The target is an ArnR1-like winged helix-turn-helix domain-containing protein from Nitrososphaeria.

Target sequence: MDKRNRFEIVADILTVLEREGAMYKTQIANKCNLDTRMLGRYIDMLLDARLITHDPDQPRAFIITDEGRRYLILYRRIKQMLSDYEFNLH

Starting antibody Fv, numbered sequentially along each chain: VH: EVQLVESGGGLVQPGGSLRLSCAASGFFSSDIWLHWVRQAPGKGLEWVASILPSHGVTYYADSVKGRFTISADTSKNTAYLQMNSLRAEDTAVYYCAREYVGSDPPGFDYWGQGTLVTVSS VL: DIQMTQSPSSLSASVGDRVTITCRASQSVQDILAWYQQKPGKAPKLLIYSASNLQSGVPSRFSGSRSGTDFTLTISSLQPEDFATYYCQQYRNTPYTFGQGTKVEIK

This is the structural model for those sequences.
Amino acid sequence: MDKRNRFEIVADILTVLEREGAMYKTQIANKCNLDTRMLGRYIDMLLDARLITHDPDQPRAFIITDEGRRYLILYRRIKQMLSDYEFNLH
Amino acid sequence: EVQLVESGGGLVQPGGSLRLSCAASGFFSSDIWLHWVRQAPGKGLEWVASILPSHGVTYYADSVKGRFTISADTSKNTAYLQMNSLRAEDTAVYYCAREYVGSDPPGFDYWGQGTLVTVSS
Amino acid sequence: DIQMTQSPSSLSASVGDRVTITCRASQSVQDILAWYQQKPGKAPKLLIYSASNLQSGVPSRFSGSRSGTDFTLTISSLQPEDFATYYCQQYRNTPYTFGQGTKVEIK
Repeated sequence: MDKRNRFEIVADILTVLEREGAMYKTQIANKCNLDTRMLGRYIDMLLDARLITHDPDQPRAFIITDEGRRYLILYRRIKQMLSDYEFNLH
Repeated sequence: EVQLVESGGGLVQPGGSLRLSCAASGFFSSDIWLHWVRQAPGKGLEWVASILPSHGVTYYADSVKGRFTISADTSKNTAYLQMNSLRAEDTAVYYCAREYVGSDPPGFDYWGQGTLVTVSS
Repeated sequence: DIQMTQSPSSLSASVGDRVTITCRASQSVQDILAWYQQKPGKAPKLLIYSASNLQSGVPSRFSGSRSGTDFTLTISSLQPEDFATYYCQQYRNTPYTFGQGTKVEIK
């Protein structure tokens, strides 16, 4: 029942975009279990960080960038490292 | 209330340049798309260009790509259309229009009065 | 590019008539379609957005519907102020495209 931290929420958003392609804000909010206002703040941050961008043909839709895919690779590797050390972490 | 006012239209020779302005009052409090739509005399509506000023994202019709540049100055609540290498077929009334960025795309809900651009020898 | 084919290009009608204007998209635009009214010398006015949602301040005699790539604007009982040109517009994909317009005239 833990609430997701900010890095997990970013990873969830980027994973949905990687899997589904171009998506509207409301579709992302539904898939990631975020309210529209909270998602809006994440979308602004992700655009500023260039982890996502507007779709070239659908201006209201967002797509993951190559830098966003690099974030997912790094995030998943960090998670695996922590899982590999689980009974040694405390 | 939202109000949009275009200016900068006029008569220009082919190959010339004009800069149109769209001054907005009563907004820029959130993400707003600004659009240019033109209408040649006695003809239908043609989308020209769009900008999302908060992130500087722009889109253009193929007929104007490379000749027209849309921009915005959020400190002045104003969008611009720089029109270069003008052609006779660019003759039209140019409207600016607003689209609020929301969860349900609302279409172009506010329009200015238009400004006439005439490209003639 | 997504082409919007609007029909008829003009029609004549009397006050009180039911008027139907259609618009076909060359490919799916989902519900991301608007209808505008334009009177001579004026800017377009938004009537319907998202295919079927009535814009605030627009009379309830206007309605929109979708069946696949076919869209319909209906005026249930035409009023004197409804004589104008009507445009559909897809705003899903750039370039955003309008139908060629339907002029509604007094019979």

All structures and binding changes described here are computational predictions, unconfirmed by measurement.

## Step 1: heavy V57Y

Heavy V57, in CDR-H2, packs against target H54. Next to the starting design, the V57Y variant is predicted to bind far worse. No reliable pose emerges, so the cause is uncertain, although the ring may be too bulky for this site.

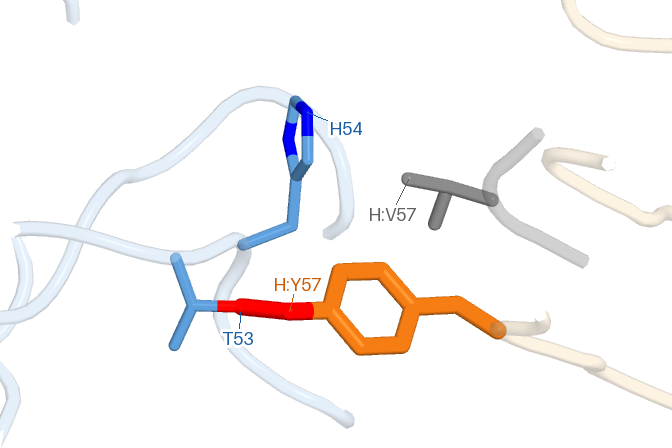
Heavy V57Y beside target T53 and H54, with the old side chain gray, the new one orange and target residues blue. Throughout, dashed lines are the polar contacts of just the one model drawn; the text goes by what most predictions agree on, which may be fewer bonds.

## Step 2: heavy V57Y, light I32Y and Y96R

Heavy V57Y is now combined with light I32Y and Y96R. Light I32 rests on target Y24, and light Y96 on target P59. The predicted affinity falls far below that of the incumbent, still the starting design. The pose is again unreliable, and since V57Y alone does as much, little is learned about the light edits.

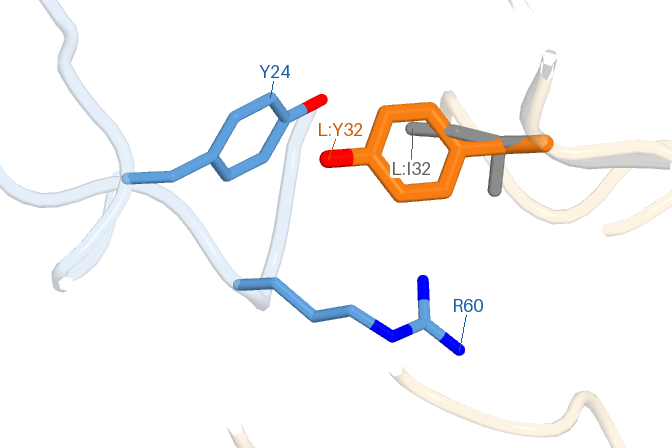
Light I32Y near target Y24 and R60, overlaid on the earlier design's pose.

## Step 3: light T94V

Light T94, in CDR-L3, packs on target P59 and forms a backbone-to-backbone hydrogen bond with target D57. With T94V, the modelled affinity is raised, and this variant becomes the incumbent. Valine preserves both interactions and adds packing against D57. Exchanging a hydroxyl for a methyl probably suits the nonpolar surface beside the proline.

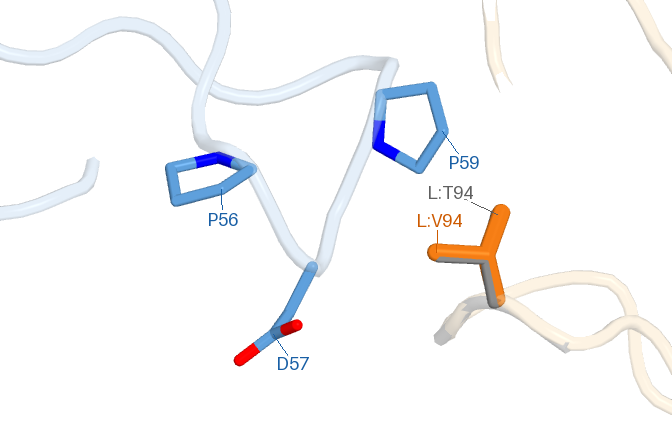
Light T94V with target P56, D57 and P59.

## Step 4: light Y91L and R92Y

Light Y91 lies against target R60 and hydrogen-bonds to it through the backbone, while light R92 hydrogen-bonds to target Q58. If Y91L and R92Y are made, binding is expected to be poorer, so the incumbent stays. Light L91 only grazes R60, and light Y92 offers Q58 packing in place of a hydrogen bond. Either loss could be responsible.

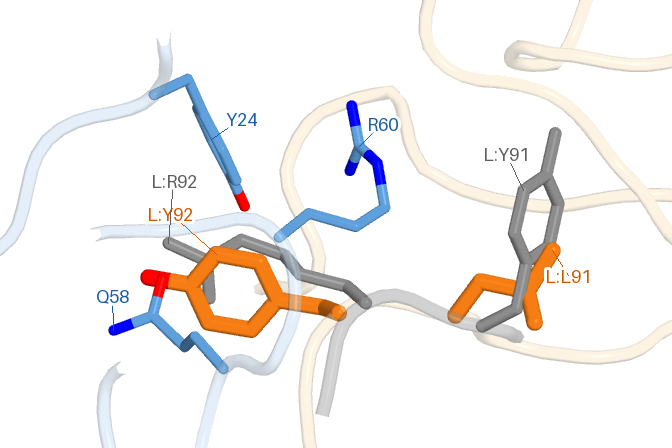
Light Y91L and R92Y with target Y24, Q58 and R60.

## Step 5: heavy H55Y and Y59T

Heavy H55 contacts target L47. Heavy Y59 covers target P56 and P59 and hydrogen-bonds to the backbone of target D55. Computationally, the binder carrying H55Y and Y59T compares very unfavorably with the incumbent and is discarded. It has no dependable pose. Threonine is plausibly too short to replace the tyrosine, but the edits cannot be separated.

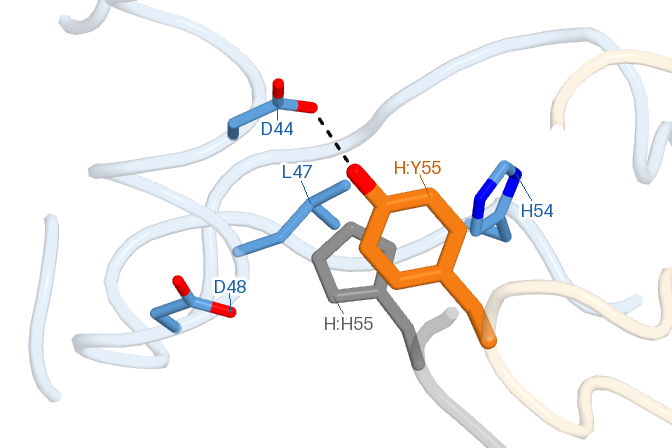
Heavy H55Y with target D44, L47, D48 and H54.

## Step 6: heavy W33F, light Y91L and N93R

Heavy W33 packs on target P59, light Y91 engages target R60, and light N93 scarcely reaches target D57 and Q58. Against the incumbent, the variant with W33F, Y91L and N93R is predicted to bind worse and is set aside. Heavy F33 retains P59 and light R93 meets Q58, but light L91 loses steady contact. Heavy P105 and light Y96 also release R60, suggesting a weakened hold on that arginine, although heavy V101 now touches it.

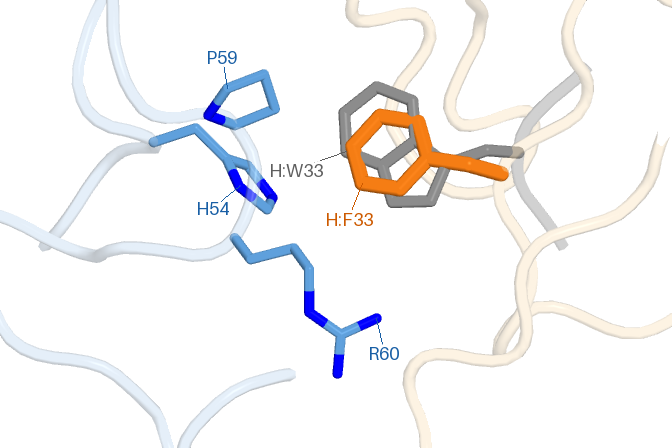
Heavy W33F with target H54, P59 and R60.

## Step 7: heavy H55R and P106G

Heavy H55 sits against target L47, whereas heavy P106, in CDR-H3, has no persistent contact. For H55R with P106G, the computed affinity improves on the incumbent, and both edits are carried forward. Heavy R55 keeps L47, forms salt bridges with target D44 and D48, and hydrogen-bonds to the D44 backbone. A long, positive side chain complements this acidic helix and probably explains the gain, though heavy G106, still out of contact, might help indirectly.

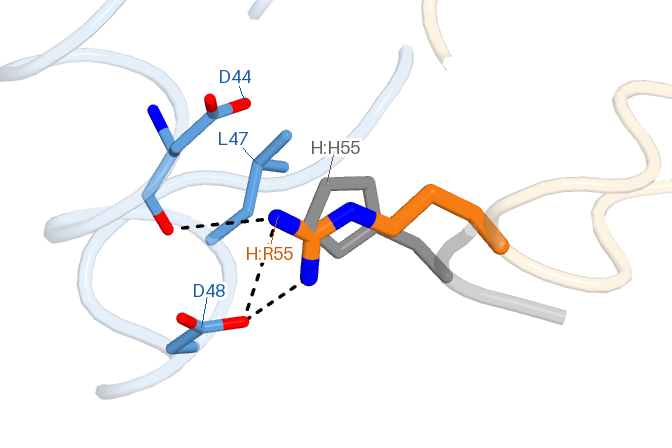
Heavy H55R with target D44, L47 and D48.

## Step 8: heavy R55H, V57A and V101L

Consider heavy R55H, V57A and V101L. The outgoing residues contact the target's acidic helix, H54 and R60, respectively. The predicted affinity is sharply lowered, and the incumbent stands. Heavy H55 offers hydrogen bonds to target D44 and D48 instead of salt bridges, heavy A57 hardly reaches target H54, and heavy L101 still contacts R60. Lost charge pairing and lost packing are both likely contributors.

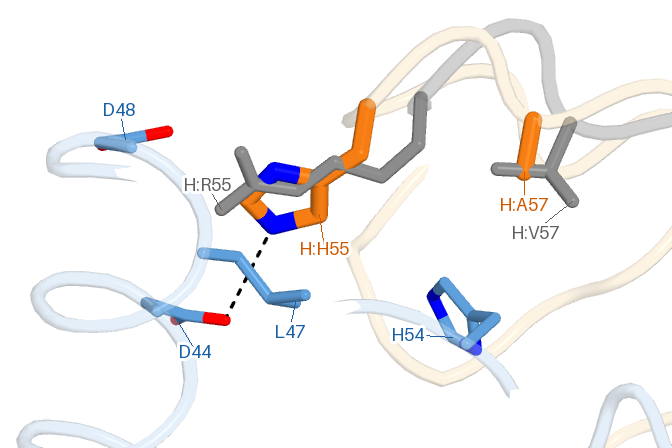
Heavy R55H and V57A with target D44, L47, D48 and H54.

## Step 9: heavy S103D, light Q30R and N93R

The backbone of heavy S103 hydrogen-bonds to target T26. Light Q30 only brushes target Y24 and Q27, and light N93 likewise target D57 and Q58. With S103D, Q30R and N93R, binding is expected to be better, giving a new incumbent. Heavy D103 packs against and hydrogen-bonds to target T36, light R93 packs on Q58, and light R30 stays peripheral. These additions may outweigh the loss of light Y91's contacts with target R60, but no edit is isolated.

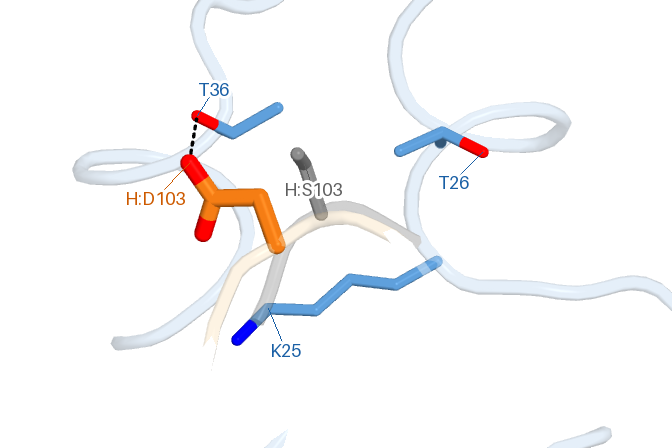
Heavy S103D with target K25, T26 and T36.

## Step 10: heavy D103L, light I32F and R92M

Heavy D103 engages target T36, light I32 target Y24, and light R92 target Q58. In the model, the binder carrying D103L, I32F and R92M binds comparably to the incumbent, which is retained. Heavy L103 packs on target T26, light F32 spans target Y24 and R60, and light M92 makes only glancing contacts. New packing may offset the lost hydrogen bonds.

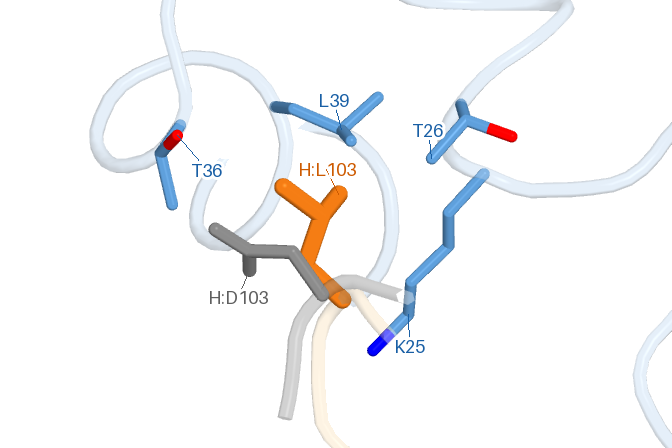
Heavy D103L with target K25, T26, T36 and L39.

## Step 11: heavy R55F and Y59E

Heavy R55 pairs with target D44 and D48, and heavy Y59 lies across target P56 and P59. Next to the incumbent, the variant with R55F and Y59E is predicted to bind far worse and is rejected. No credible pose is found. Phenylalanine cannot form salt bridges, and glutamate brings negative charge toward an already acidic loop, so either could be at fault.

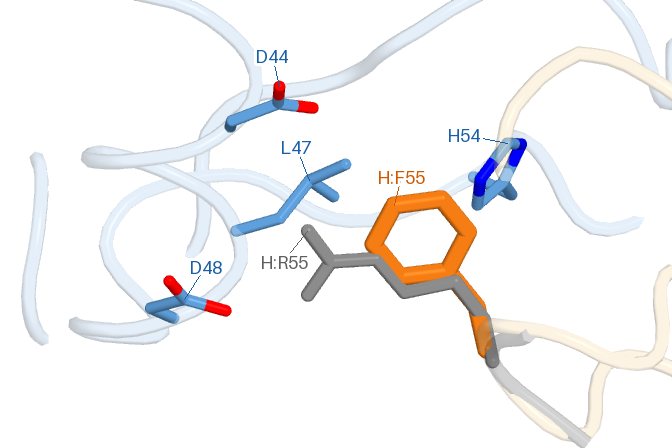
Heavy R55F near target D44, L47, D48 and H54, overlaid on the earlier design's pose.

## Step 12: heavy G102P and light I32G

Heavy G102 skims target R60, and light I32 packs on target Y24. For G102P with I32G, the computed affinity declines from the incumbent, and neither edit is kept. Heavy P102 remains marginal, while light G32 has no lasting contact. Uncovering Y24 is a likely cost, and proline may also constrain CDR-H3.

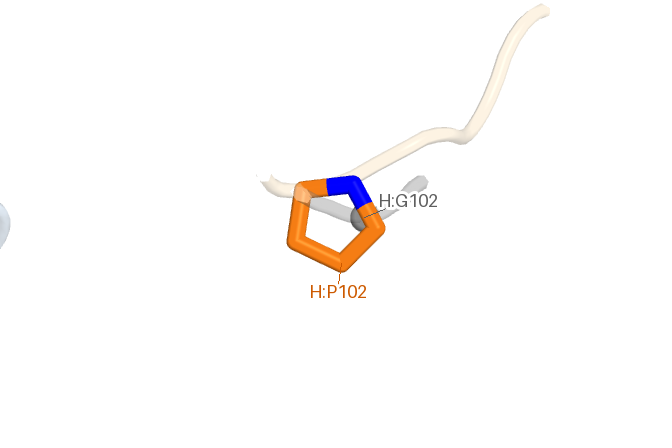
Heavy G102P, with no target residue near enough to be drawn.

## Step 13: heavy W33Y and V57Y, light R30E

Heavy W33 now contacts target P59 and R60, heavy V57 rests on target H54, and light R30 lies loosely by target Y24 and Q27. With W33Y, V57Y and R30E, the modelled affinity is greatly lowered, leaving the incumbent in place. Each replacement keeps similar contacts, and heavy Y33 adds a hydrogen bond to the P59 backbone. However, heavy Y59 loses its bond to target D55. Given step 1, V57Y is the leading suspect.

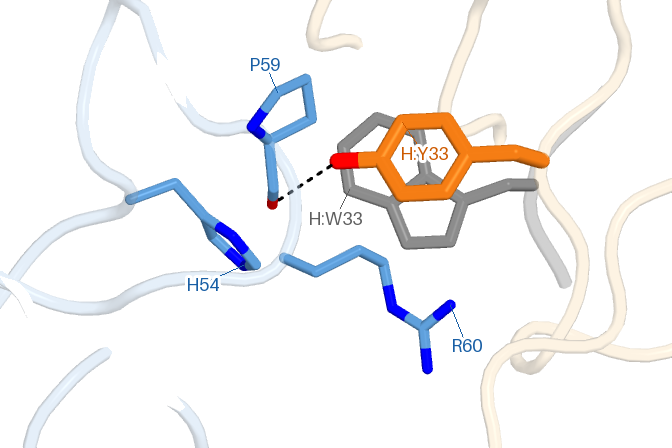
Heavy W33Y with target H54, P59 and R60.

## Step 14: heavy P53A, light I32E and R92S

Heavy P53 has no stable contact, light I32 packs on target Y24, and light R92 hydrogen-bonds to target Q58. If P53A, I32E and R92S are made, binding is predicted to be better, and the variant becomes the incumbent. Light E32 both packs on and hydrogen-bonds to Y24, light S92 gives up the Q58 bond, and heavy A53 remains out of contact. Heavy D103 gains a salt bridge with target K25 and a backbone hydrogen bond to target R60. The new polar contacts plausibly drive this joint gain.

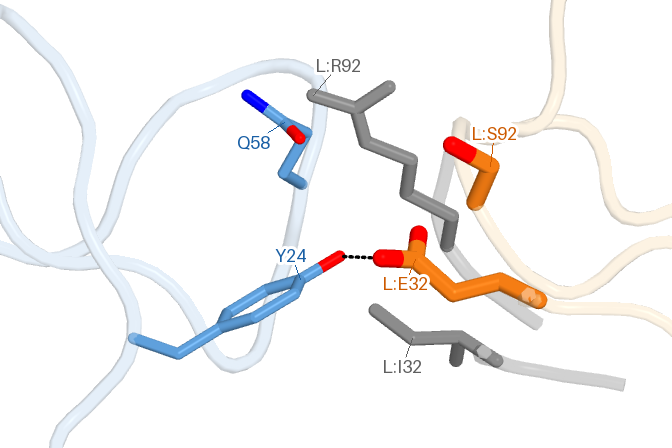
Light I32E and R92S with target Y24 and Q58.

## Step 15: heavy W33F

Heavy W33, in CDR-H1, spans target P59 and R60. Computationally, the binder carrying W33F alone compares unfavorably with the incumbent, so tryptophan stays. Phenylalanine keeps only P59, and R60 also loses its salt bridge with heavy E99 and its hydrogen bond to the heavy G102 backbone. The larger indole appears to help organize the site around this arginine.

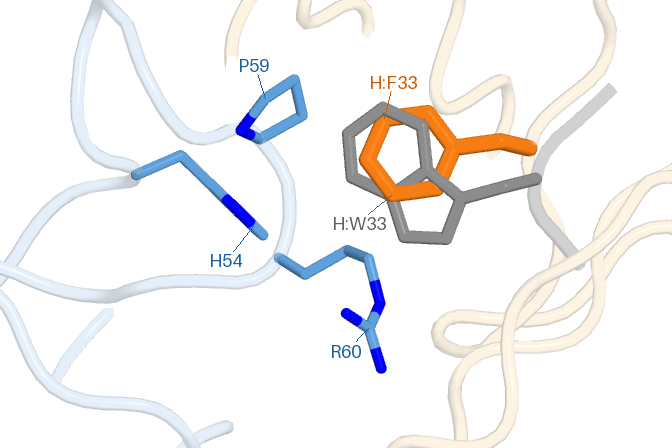
Heavy W33F with target H54, P59 and R60.

## Step 16: heavy Y59H, light R93K and V94I

Heavy Y59 hydrogen-bonds to the target D55 backbone, light R93 now forms a salt bridge with target D57, and light V94 packs on target D57 and P59. Beside the incumbent, the variant with Y59H, R93K and V94I is predicted to bind far worse and is dropped. Heavy H59 retains the proline packing but loses the hydrogen bond, light K93 loses the salt bridge, and light I94 no longer packs on D57. These conservative exchanges probably loosen the same target loop together.

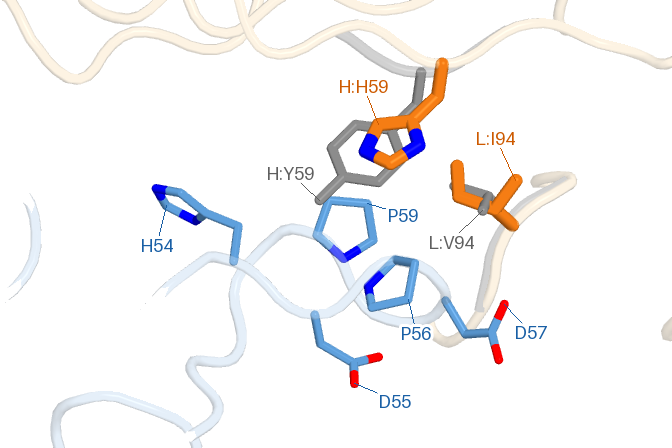
Heavy Y59H and light V94I with target H54, D55, P56, D57 and P59.

## What the predictions favor

The best design is that of step 14, predicted to bind far better than the start and modelled with a confident interface. It carries heavy P53A, H55R, S103D and P106G, and light Q30R, I32E, R92S, N93R and T94V.

Final sequence: VH: EVQLVESGGGLVQPGGSLRLSCAASGFFSSDIWLHWVRQAPGKGLEWVASILASRGVTYYADSVKGRFTISADTSKNTAYLQMNSLRAEDTAVYYCAREYVGDDPGGFDYWGQGTLVTVSS VL: DIQMTQSPSSLSASVGDRVTITCRASQSVRDELAWYQQKPGKAPKLLIYSASNLQSGVPSRFSGSRSGTDFTLTISSLQPEDFATYYCQQYSRVPYTFGQGTKVEIK

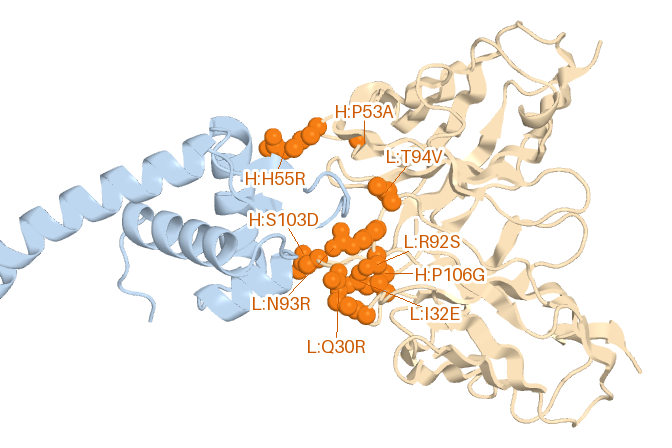
The final complex, with the target pale blue, the binder pale orange and side chains differing from the start as orange spheres.

The predictions favor close packing along the target stretch from H54 to R60, using valine at heavy 57 and light 94, tryptophan at heavy 33, and tyrosine at heavy 59 and light 96. Around this core they favor complementary charge: heavy R55 for target D44 and D48, light R93 for target D57, heavy E99 for target R60, and heavy D103 for target K25. Target Y24 accepts either nonpolar packing or a hydrogen-bonding glutamate at light 32.

The clearest edits to avoid, each tested alone, are heavy V57Y and W33F. Evidence from combined edits also argues against aromatic residues at heavy 55, replacing heavy Y59 or light Y91, and shrinking heavy 57 or light 32 until contact with the target is lost.